Designing a minibinder against Clostridium YopX

This site on the Clostridium YopX protein mixes hydrophobic, polar and charged residues across strands and loops. A binder has to exclude water from the surface while finding partners for the polar groups it buries. Every structure and outcome here is a computer prediction, untested by experiment.

Target: MSKILKFKIFDTKINKIIQNINCCIDVNGQGVQSFSNKGFIEGTIKNKYLIPLQYTNKNDIKGTEIYDGYIIKREYEVLGGNDITGVVKFDECAWWIVNEIEQRSERLFDEIAIDIILGNKWENPELLKKLNIREEV

Starting 66-residue binder: EEVEVEEAESENDKVRIFLIRYGGKTYYLIVNDKDAEIYKIFPFEDFLLVLVKSASGEIYPFIIEL

Structure prediction before any mutation:
Amino acid sequence: MSKILKFKIFDTKINKIIQNINCCIDVNGQGVQSFSNKGFIEGTIKNKYLIPLQYTNKNDIKGTEIYDGYIIKREYEVLGGNDITGVVKFDECAWWIVNEIEQRSERLFDEIAIDIILGNKWENPELLKKLNIREEV
Amino acid sequence: EEVEVEEAESENDKVRIFLIRYGGKTYYLIVNDKDAEIYKIFPFEDFLLVLVKSASGEIYPFIIEL
């Protein structure tokens, strides 16, 4: 089974997914090391303000890549399907769509469903309450 | 103790991405230079020294903590 390793980087100091940086992600989950434009270590490697967002290897209906923490609406294409809006999360060796208020989790990989990206929990935390996914902390 | 390197796909045409495998771990290195090439990698006990060659031929280092 072939999986593509791809990541985005969320910067919690500016609340944005950032681009055009020199960095290294330890794929086994220890964090992000950042470097200057000349490759020197910037010295903030271990402070946890840069969050790696892993690609799930699934795309939404428009072909947009779905990453860790994305918020999606899933519409089932079969009669009687129970739609879900939730946050994409990796847990128990699988990717899930999780709605904490409804206490539901559905496997992300499903051949009969349509997924629509609505945002992500990092840049769009307000959507969690608005879409009835999670109570505010 | 061998270091393995391969290029990963990038949606951002301004960077190059390399997968570096060493010591049972994988490191996802994003280089902000679309023409970057890995010149050489030296493994040390506590870090990898990754030498990258720019389009102009300049060689510069990244130090990846293990």

Substitutions are always in the binder. Each variant is built on and compared with the incumbent, the best design so far.

1. Q: Is predicted binding gained or reduced with Ala8 to Leu, Glu9 to Gln, Lys25 to Ala and Ile30 to Asp?

A: Reduced, with no reliable pose. Ile30, in the binder's third strand, packs against target Cys23 and shares backbone hydrogen bonds with it. Burying a charge there is a plausible cost, since the other three positions only graze the target.

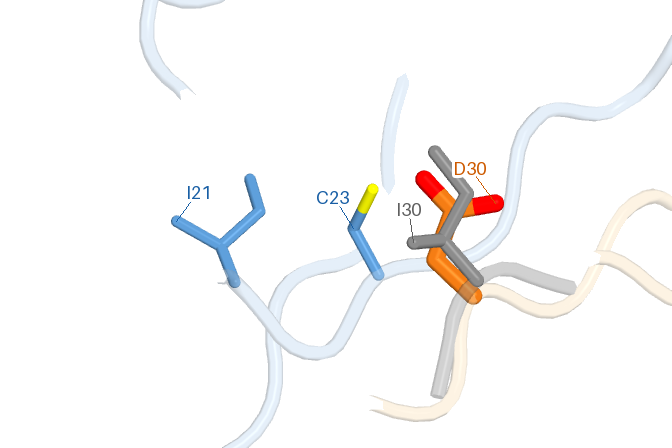
Ile30 to Asp, overlaid on the earlier pose near target Ile21 and Cys23, with the old side chain gray, the new orange and target residues blue. In every panel, a dashed line is a polar contact in that particular model; a bond that most other predictions lack is treated as absent in the text.

2. Q: Is predicted binding lost with Glu9 to Asn, Glu11 to Val, Phe62 to Asn and Ile64 to Gln?

A: Yes, it declines sharply, and the model cannot place the binder confidently. In the incumbent's sixth strand, Phe62 covers target Asn22 and Phe35, while Ile64 meets target Cys24. Polar amides probably replace that packing poorly.

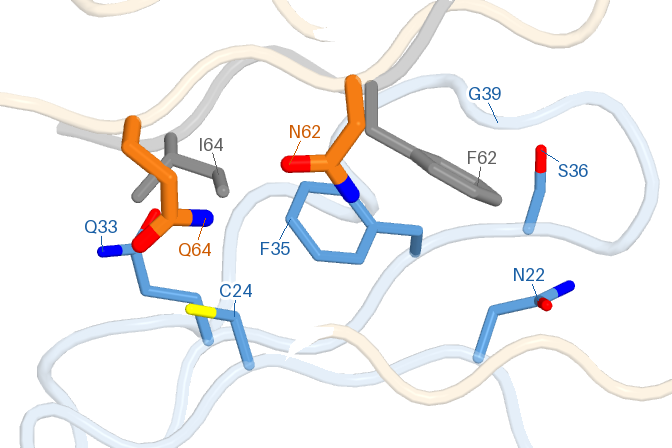
Phe62 to Asn and Ile64 to Gln, overlaid on the earlier pose near target Asn22, Cys24 and Phe35.

3. Q: Imagine a variant differing only by Glu9 to Leu and Thr26 to Leu. How would its predicted affinity compare?

A: Much higher, making it the incumbent. Loop residue 9, previously marginal, now packs against target Ile4 and bonds backbone to backbone with target Leu5, which binder Ala8 and Ser10 also engage. Leu26 keeps threonine's contacts with target Val27. Both leucines suit their hydrophobic neighbours, and their contributions cannot be separated.

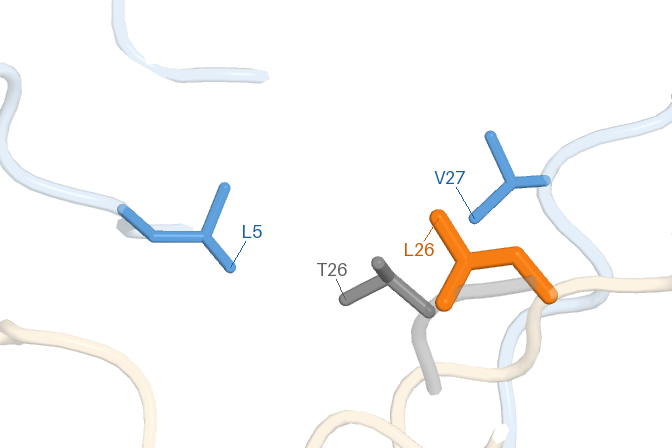
Thr26 to Leu, with target Leu5 and Val27.

4. Q: Is predicted binding gained or reduced with Ser10 to Phe, Leu26 to Phe, Tyr28 to Leu and Pro61 to Tyr?

A: Greatly reduced, leaving the pose uncertain. The incumbent's Tyr28 spans target Leu5, Phe7, Ile25 and Val27, a patch leucine may be too small to cover. Phe10 also lacks serine's hydroxyl for bonding to the backbone of target Leu5.

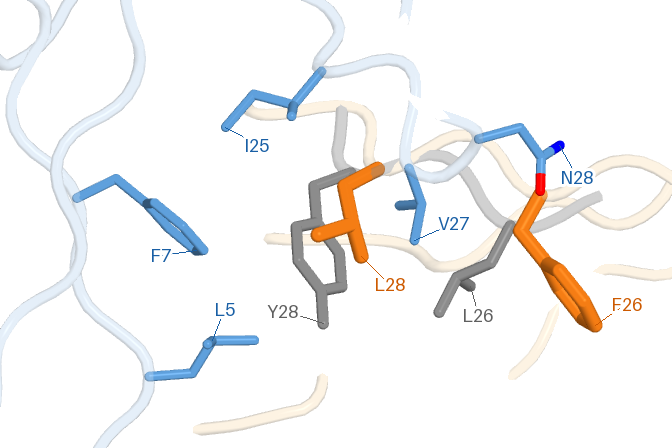
Tyr28 to Leu and Leu26 to Phe, with target Leu5, Phe7, Ile25 and Val27.

5. Q: Is predicted binding lost with Leu26 to Ile, Tyr27 to His, Ile63 to Phe and Glu65 to Leu?

A: No, it's preserved, and the incumbent stays. Ile26 keeps leucine's contacts, and His27 hydrogen-bonds to target Asp26. Phe63 spreads across target Gly39, Phe40 and Ile41, while Leu65 exchanges target Lys46 for Gln33, Ile41 and Thr44. The added packing brings no net benefit.

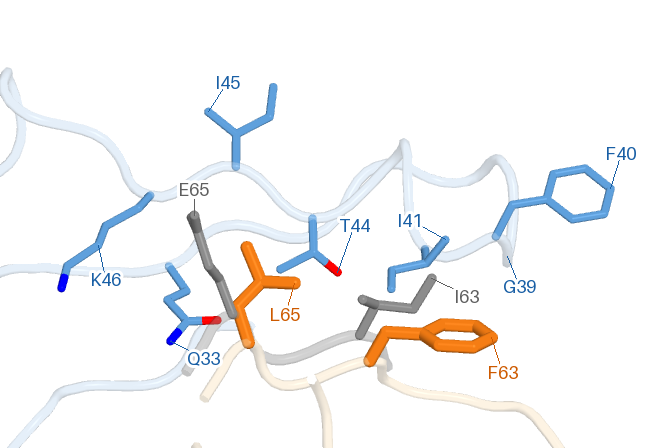
Ile63 to Phe and Glu65 to Leu, with target Gln33, Phe40, Ile41 and Thr44.

6. Q: Suppose the incumbent takes Glu11 to Pro, Val15 to Phe, Tyr27 to His and Asn32 to Val. How would its predicted affinity compare?

A: Much lower, with no dependable pose. Valine cannot reproduce the hydrogen bond from the amide of binder Asn32 to the backbone of target Asn20, and Pro11 may distort the loop beside target Ile4. His27, tolerated in variant 5, is a weaker suspect.

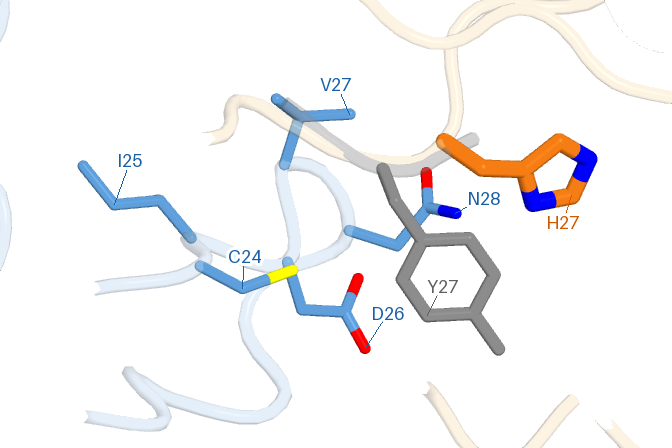
Tyr27 to His, with target Cys24 and Asp26.

7. Q: Is predicted binding gained or reduced with Glu11 to Asp, Ile30 to Leu, Phe47 to Tyr and Glu65 to Leu?

A: Gained, and all four carry forward. Asp11 adds a salt bridge to target Lys6, despite lying near the like charge of target Glu65. Leu30 retains contact with target Phe7 and Cys23, Leu65 packs against target Gln33 and Thr44, and Tyr47 makes no lasting contact. The salt bridge may help, but no substitution is tested alone.

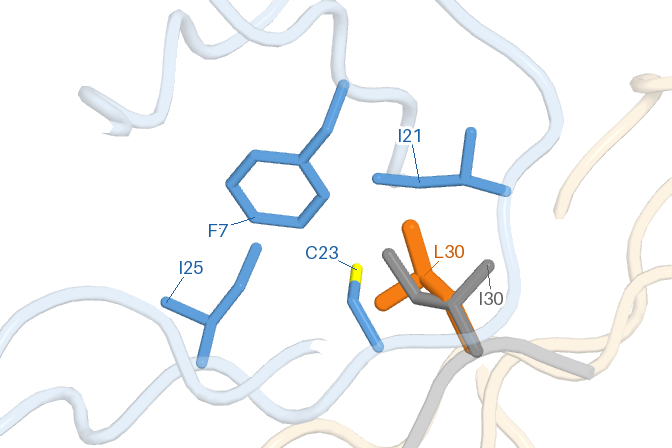
Ile30 to Leu, with target Phe7 and Cys23.

8. Q: Is predicted binding lost with Asp11 to Tyr, Asn12 to Asp, Leu26 to Val and Leu65 to Phe?

A: Yes, it falls steeply, and no convincing pose emerges. Tyr11 cannot form the salt bridge to target Lys6, Val26 offers target Val27 less surface, and Phe65 may crowd target Gln33 and Thr44. Which matters most is unresolved.

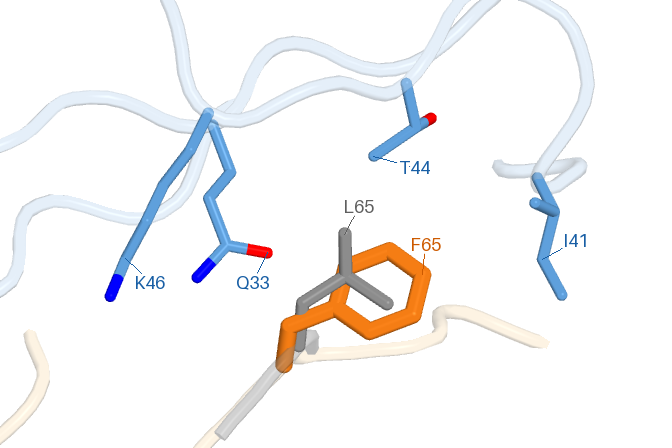
Leu65 to Phe, with target Gln33 and Thr44.

9. Q: Imagine a variant with Lys25 to His, Tyr28 to Ala, Leu30 to Trp and Ile64 to Tyr. How would its predicted affinity compare?

A: Much lower, and its placement is uncertain. Ala28 removes the ring covering the patch around target Phe7, probably leaving a gap. Trp30 and Tyr64 also add bulk where aliphatic side chains meet target Cys23 and Cys24.

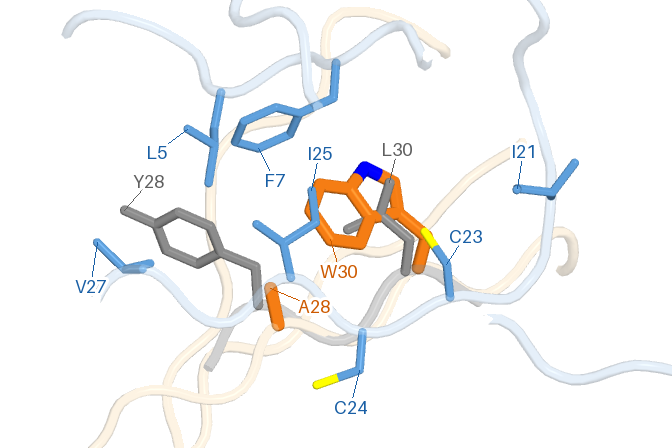
Tyr28 to Ala and Leu30 to Trp, overlaid on the earlier pose near target Leu5, Phe7, Cys23 and Ile25.

10. Q: Is predicted binding gained or reduced with Ala8 to Val, Leu9 to Glu, Leu30 to Ile and Phe44 to Lys?

A: Greatly reduced. Glu9 keeps its backbone bonding but stops packing against target Ile4, and binder Tyr28 loses target Ile25. Val8 and Ile30 retain their predecessors' contacts, and position 44 stays off the interface. This fits a preference for a hydrophobic residue 9.

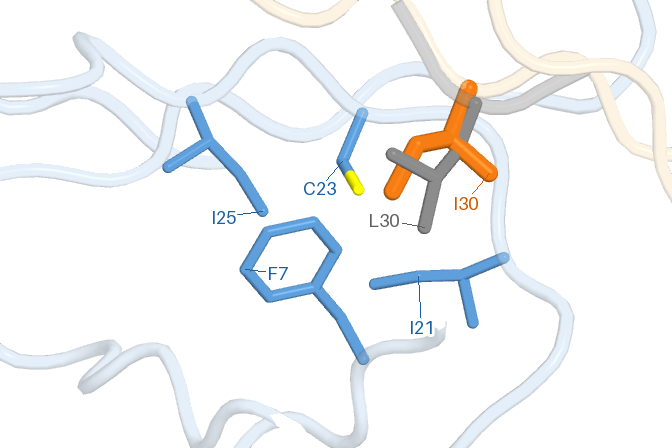
Leu30 to Ile, with target Phe7, Cys23 and Ile25.

11. Q: Is predicted binding lost with Leu9 to Lys, Asp13 to Pro, Leu26 to Lys and Ile63 to Lys?

A: Yes, it declines heavily. Binder residues 8 to 11 lose their contacts with target Ile4 and Leu5. Lys26 still meets target Val27, and Lys63 touches target Ile41, though both bring charge to hydrophobic surfaces. The loop's release, perhaps through Lys9 or Pro13, seems the likelier cause.

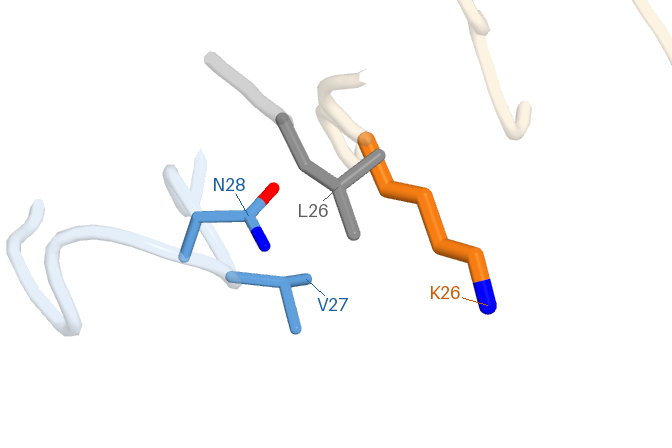
Leu26 to Lys, with target Val27 and Asn28.

12. Q: Picture the incumbent with Lys14 to His, Lys25 to Ser, Leu26 to His and Leu30 to Trp. How would its predicted affinity compare?

A: Much lower. Trp30 reaches further, adding target Ile9, Ile21 and Ile25, and Ser25 hydrogen-bonds to target Asn28. Both histidines keep the old contacts. However, binder residues 8 to 10 lose their hold on target Leu5, possibly because the bulky indole shifts the fit.

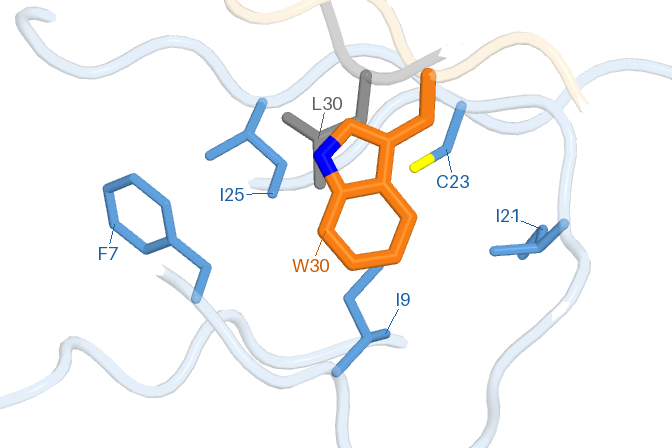
Leu30 to Trp, with target Phe7, Ile9, Ile21, Cys23 and Ile25.

13. Q: Is predicted binding gained or reduced with Lys25 to Arg and Ile63 to Pro?

A: Neither; it's essentially unchanged, and the incumbent stays. Arg25, like lysine, only brushes the target. Pro63 keeps a backbone hydrogen bond to target Thr44 and settles against target Phe35, Phe40 and Ile41, without evident benefit.

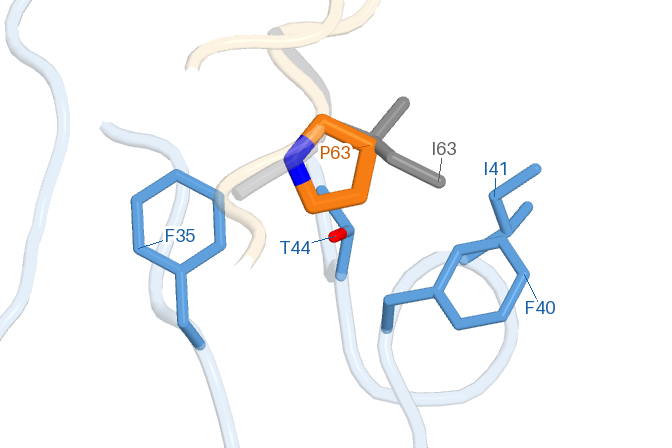
Ile63 to Pro, with target Phe35, Phe40, Ile41 and Thr44.

14. Q: Is predicted binding lost with Leu19 to Val, Lys25 to Thr, Leu30 to Tyr and Pro61 to Trp?

A: Yes, it drops greatly, without a trustworthy pose. Positions 19 and 25 have little contact to lose. Large rings may not fit where Leu30 meets target Phe7 and Cys23, or where Pro61 meets target Phe40.

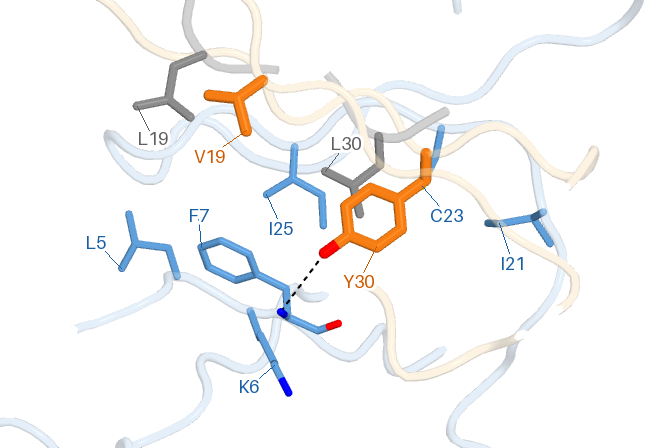
Leu30 to Tyr and Leu19 to Val, with target Leu5, Phe7 and Cys23.

15. Q: Imagine a variant differing by Glu2 to Lys, Asn12 to Asp, Lys14 to Asn and Ile63 to Pro. How would its predicted affinity compare?

A: Higher, and it becomes the incumbent. Pro63 packs against target Phe35 and Ile41, and binder Phe62 gains target Gly39. Asn14 still touches target Asn20, Asp12 gives up a hydrogen bond to it, and Lys2 makes no lasting contact. Since Pro63 brings no gain in variant 13, the contacts leave this improvement largely unexplained.

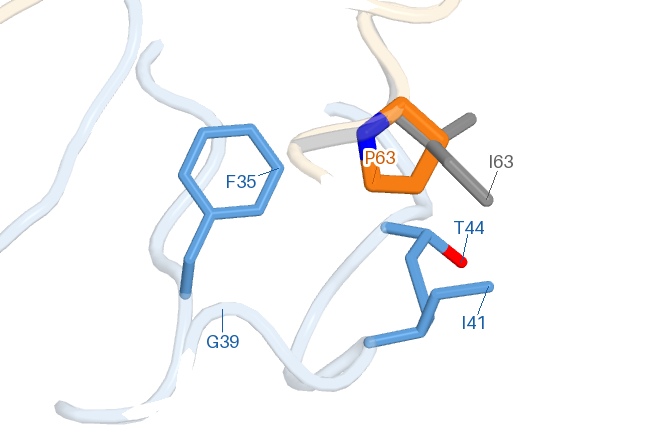
Ile63 to Pro, with target Phe35, Gly39 and Ile41.

16. Q: Is predicted binding gained or reduced with Tyr27 to Phe and Tyr60 to Gln?

A: Neither; it's about the same, so the incumbent stays. Phe27 still packs against target Cys24 and Asp26, suggesting the hydroxyl is dispensable. Gln60 gives up packing against target Lys38 at no apparent cost.

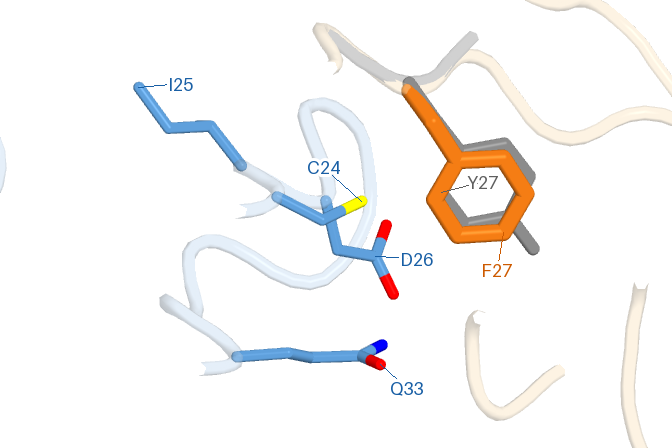
Tyr27 to Phe, with target Cys24 and Asp26.

17. Q: Is predicted binding lost with Leu30 to Ile, Asn32 to His, Pro61 to Ala and Leu65 to Tyr?

A: Yes, by a wide margin. Tyr65 keeps its backbone bond but loses packing against target Gln33, Thr44 and Ile45. His32 bonds to the backbone of target Ile21 instead of Asn20, and binder Ser10 releases target Leu5. Ile30 adds target Ile25, and Ala61 stays peripheral. Several losses probably accumulate.

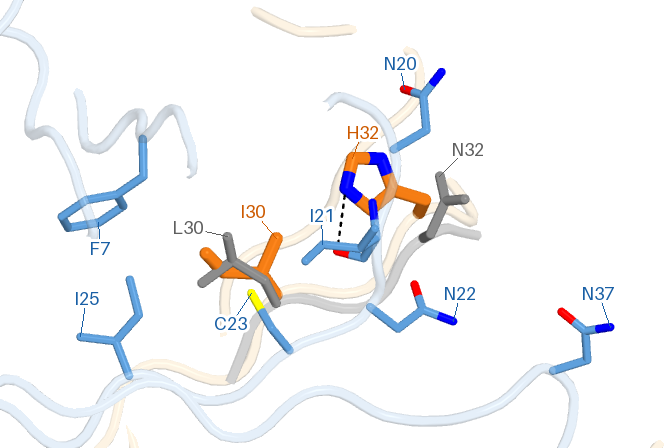
Leu30 to Ile and Asn32 to His, with target Phe7, Asn20, Ile21 and Cys23.

The best design is variant 15, which also inherits substitutions from variants 3 and 7. Its interface is modelled confidently, and its predicted binding is far better than the starting binder's.

Final binder: EKVEVEEALSDDDNVRIFLIRYGGKLYYLLVNDKDAEIYKIFPFEDYLLVLVKSASGEIYPFPILL

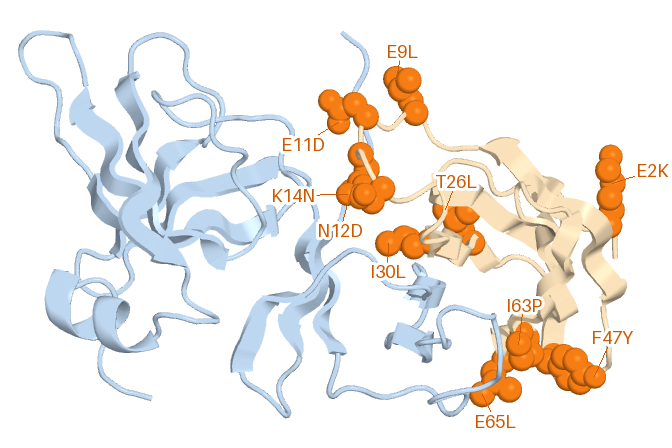
The final complex, with the target pale blue, the binder pale orange and side chains that differ from the start as orange spheres.

The predictions favor a binder strand whose residues 26, 28 and 30 pair backbones with target Val27, Ile25 and Cys23. They prefer leucine or isoleucine at 26, a broad tyrosine ring at 28 and leucine at 30, and accept several aromatic rings at 27. The binder loop at 8 to 11 does best holding target Ile4 and Leu5, with leucine at 9, serine at 10 and aspartate at 11 facing target Lys6. Binder Asn32 supplies hydrogen bonds at target Asn20 and Asn22, while Phe62, Pro63, Ile64 and Leu65 provide a second, hydrophobic contact surface.

Although substitutions are always tested in groups, the predictions argue against charge at binder positions 9 and 30, shrinking Tyr28, polar replacements at 62 and 64, and large rings at 30, 61 or 65. They favor keeping the loop against target Leu5 over collecting extra contacts elsewhere.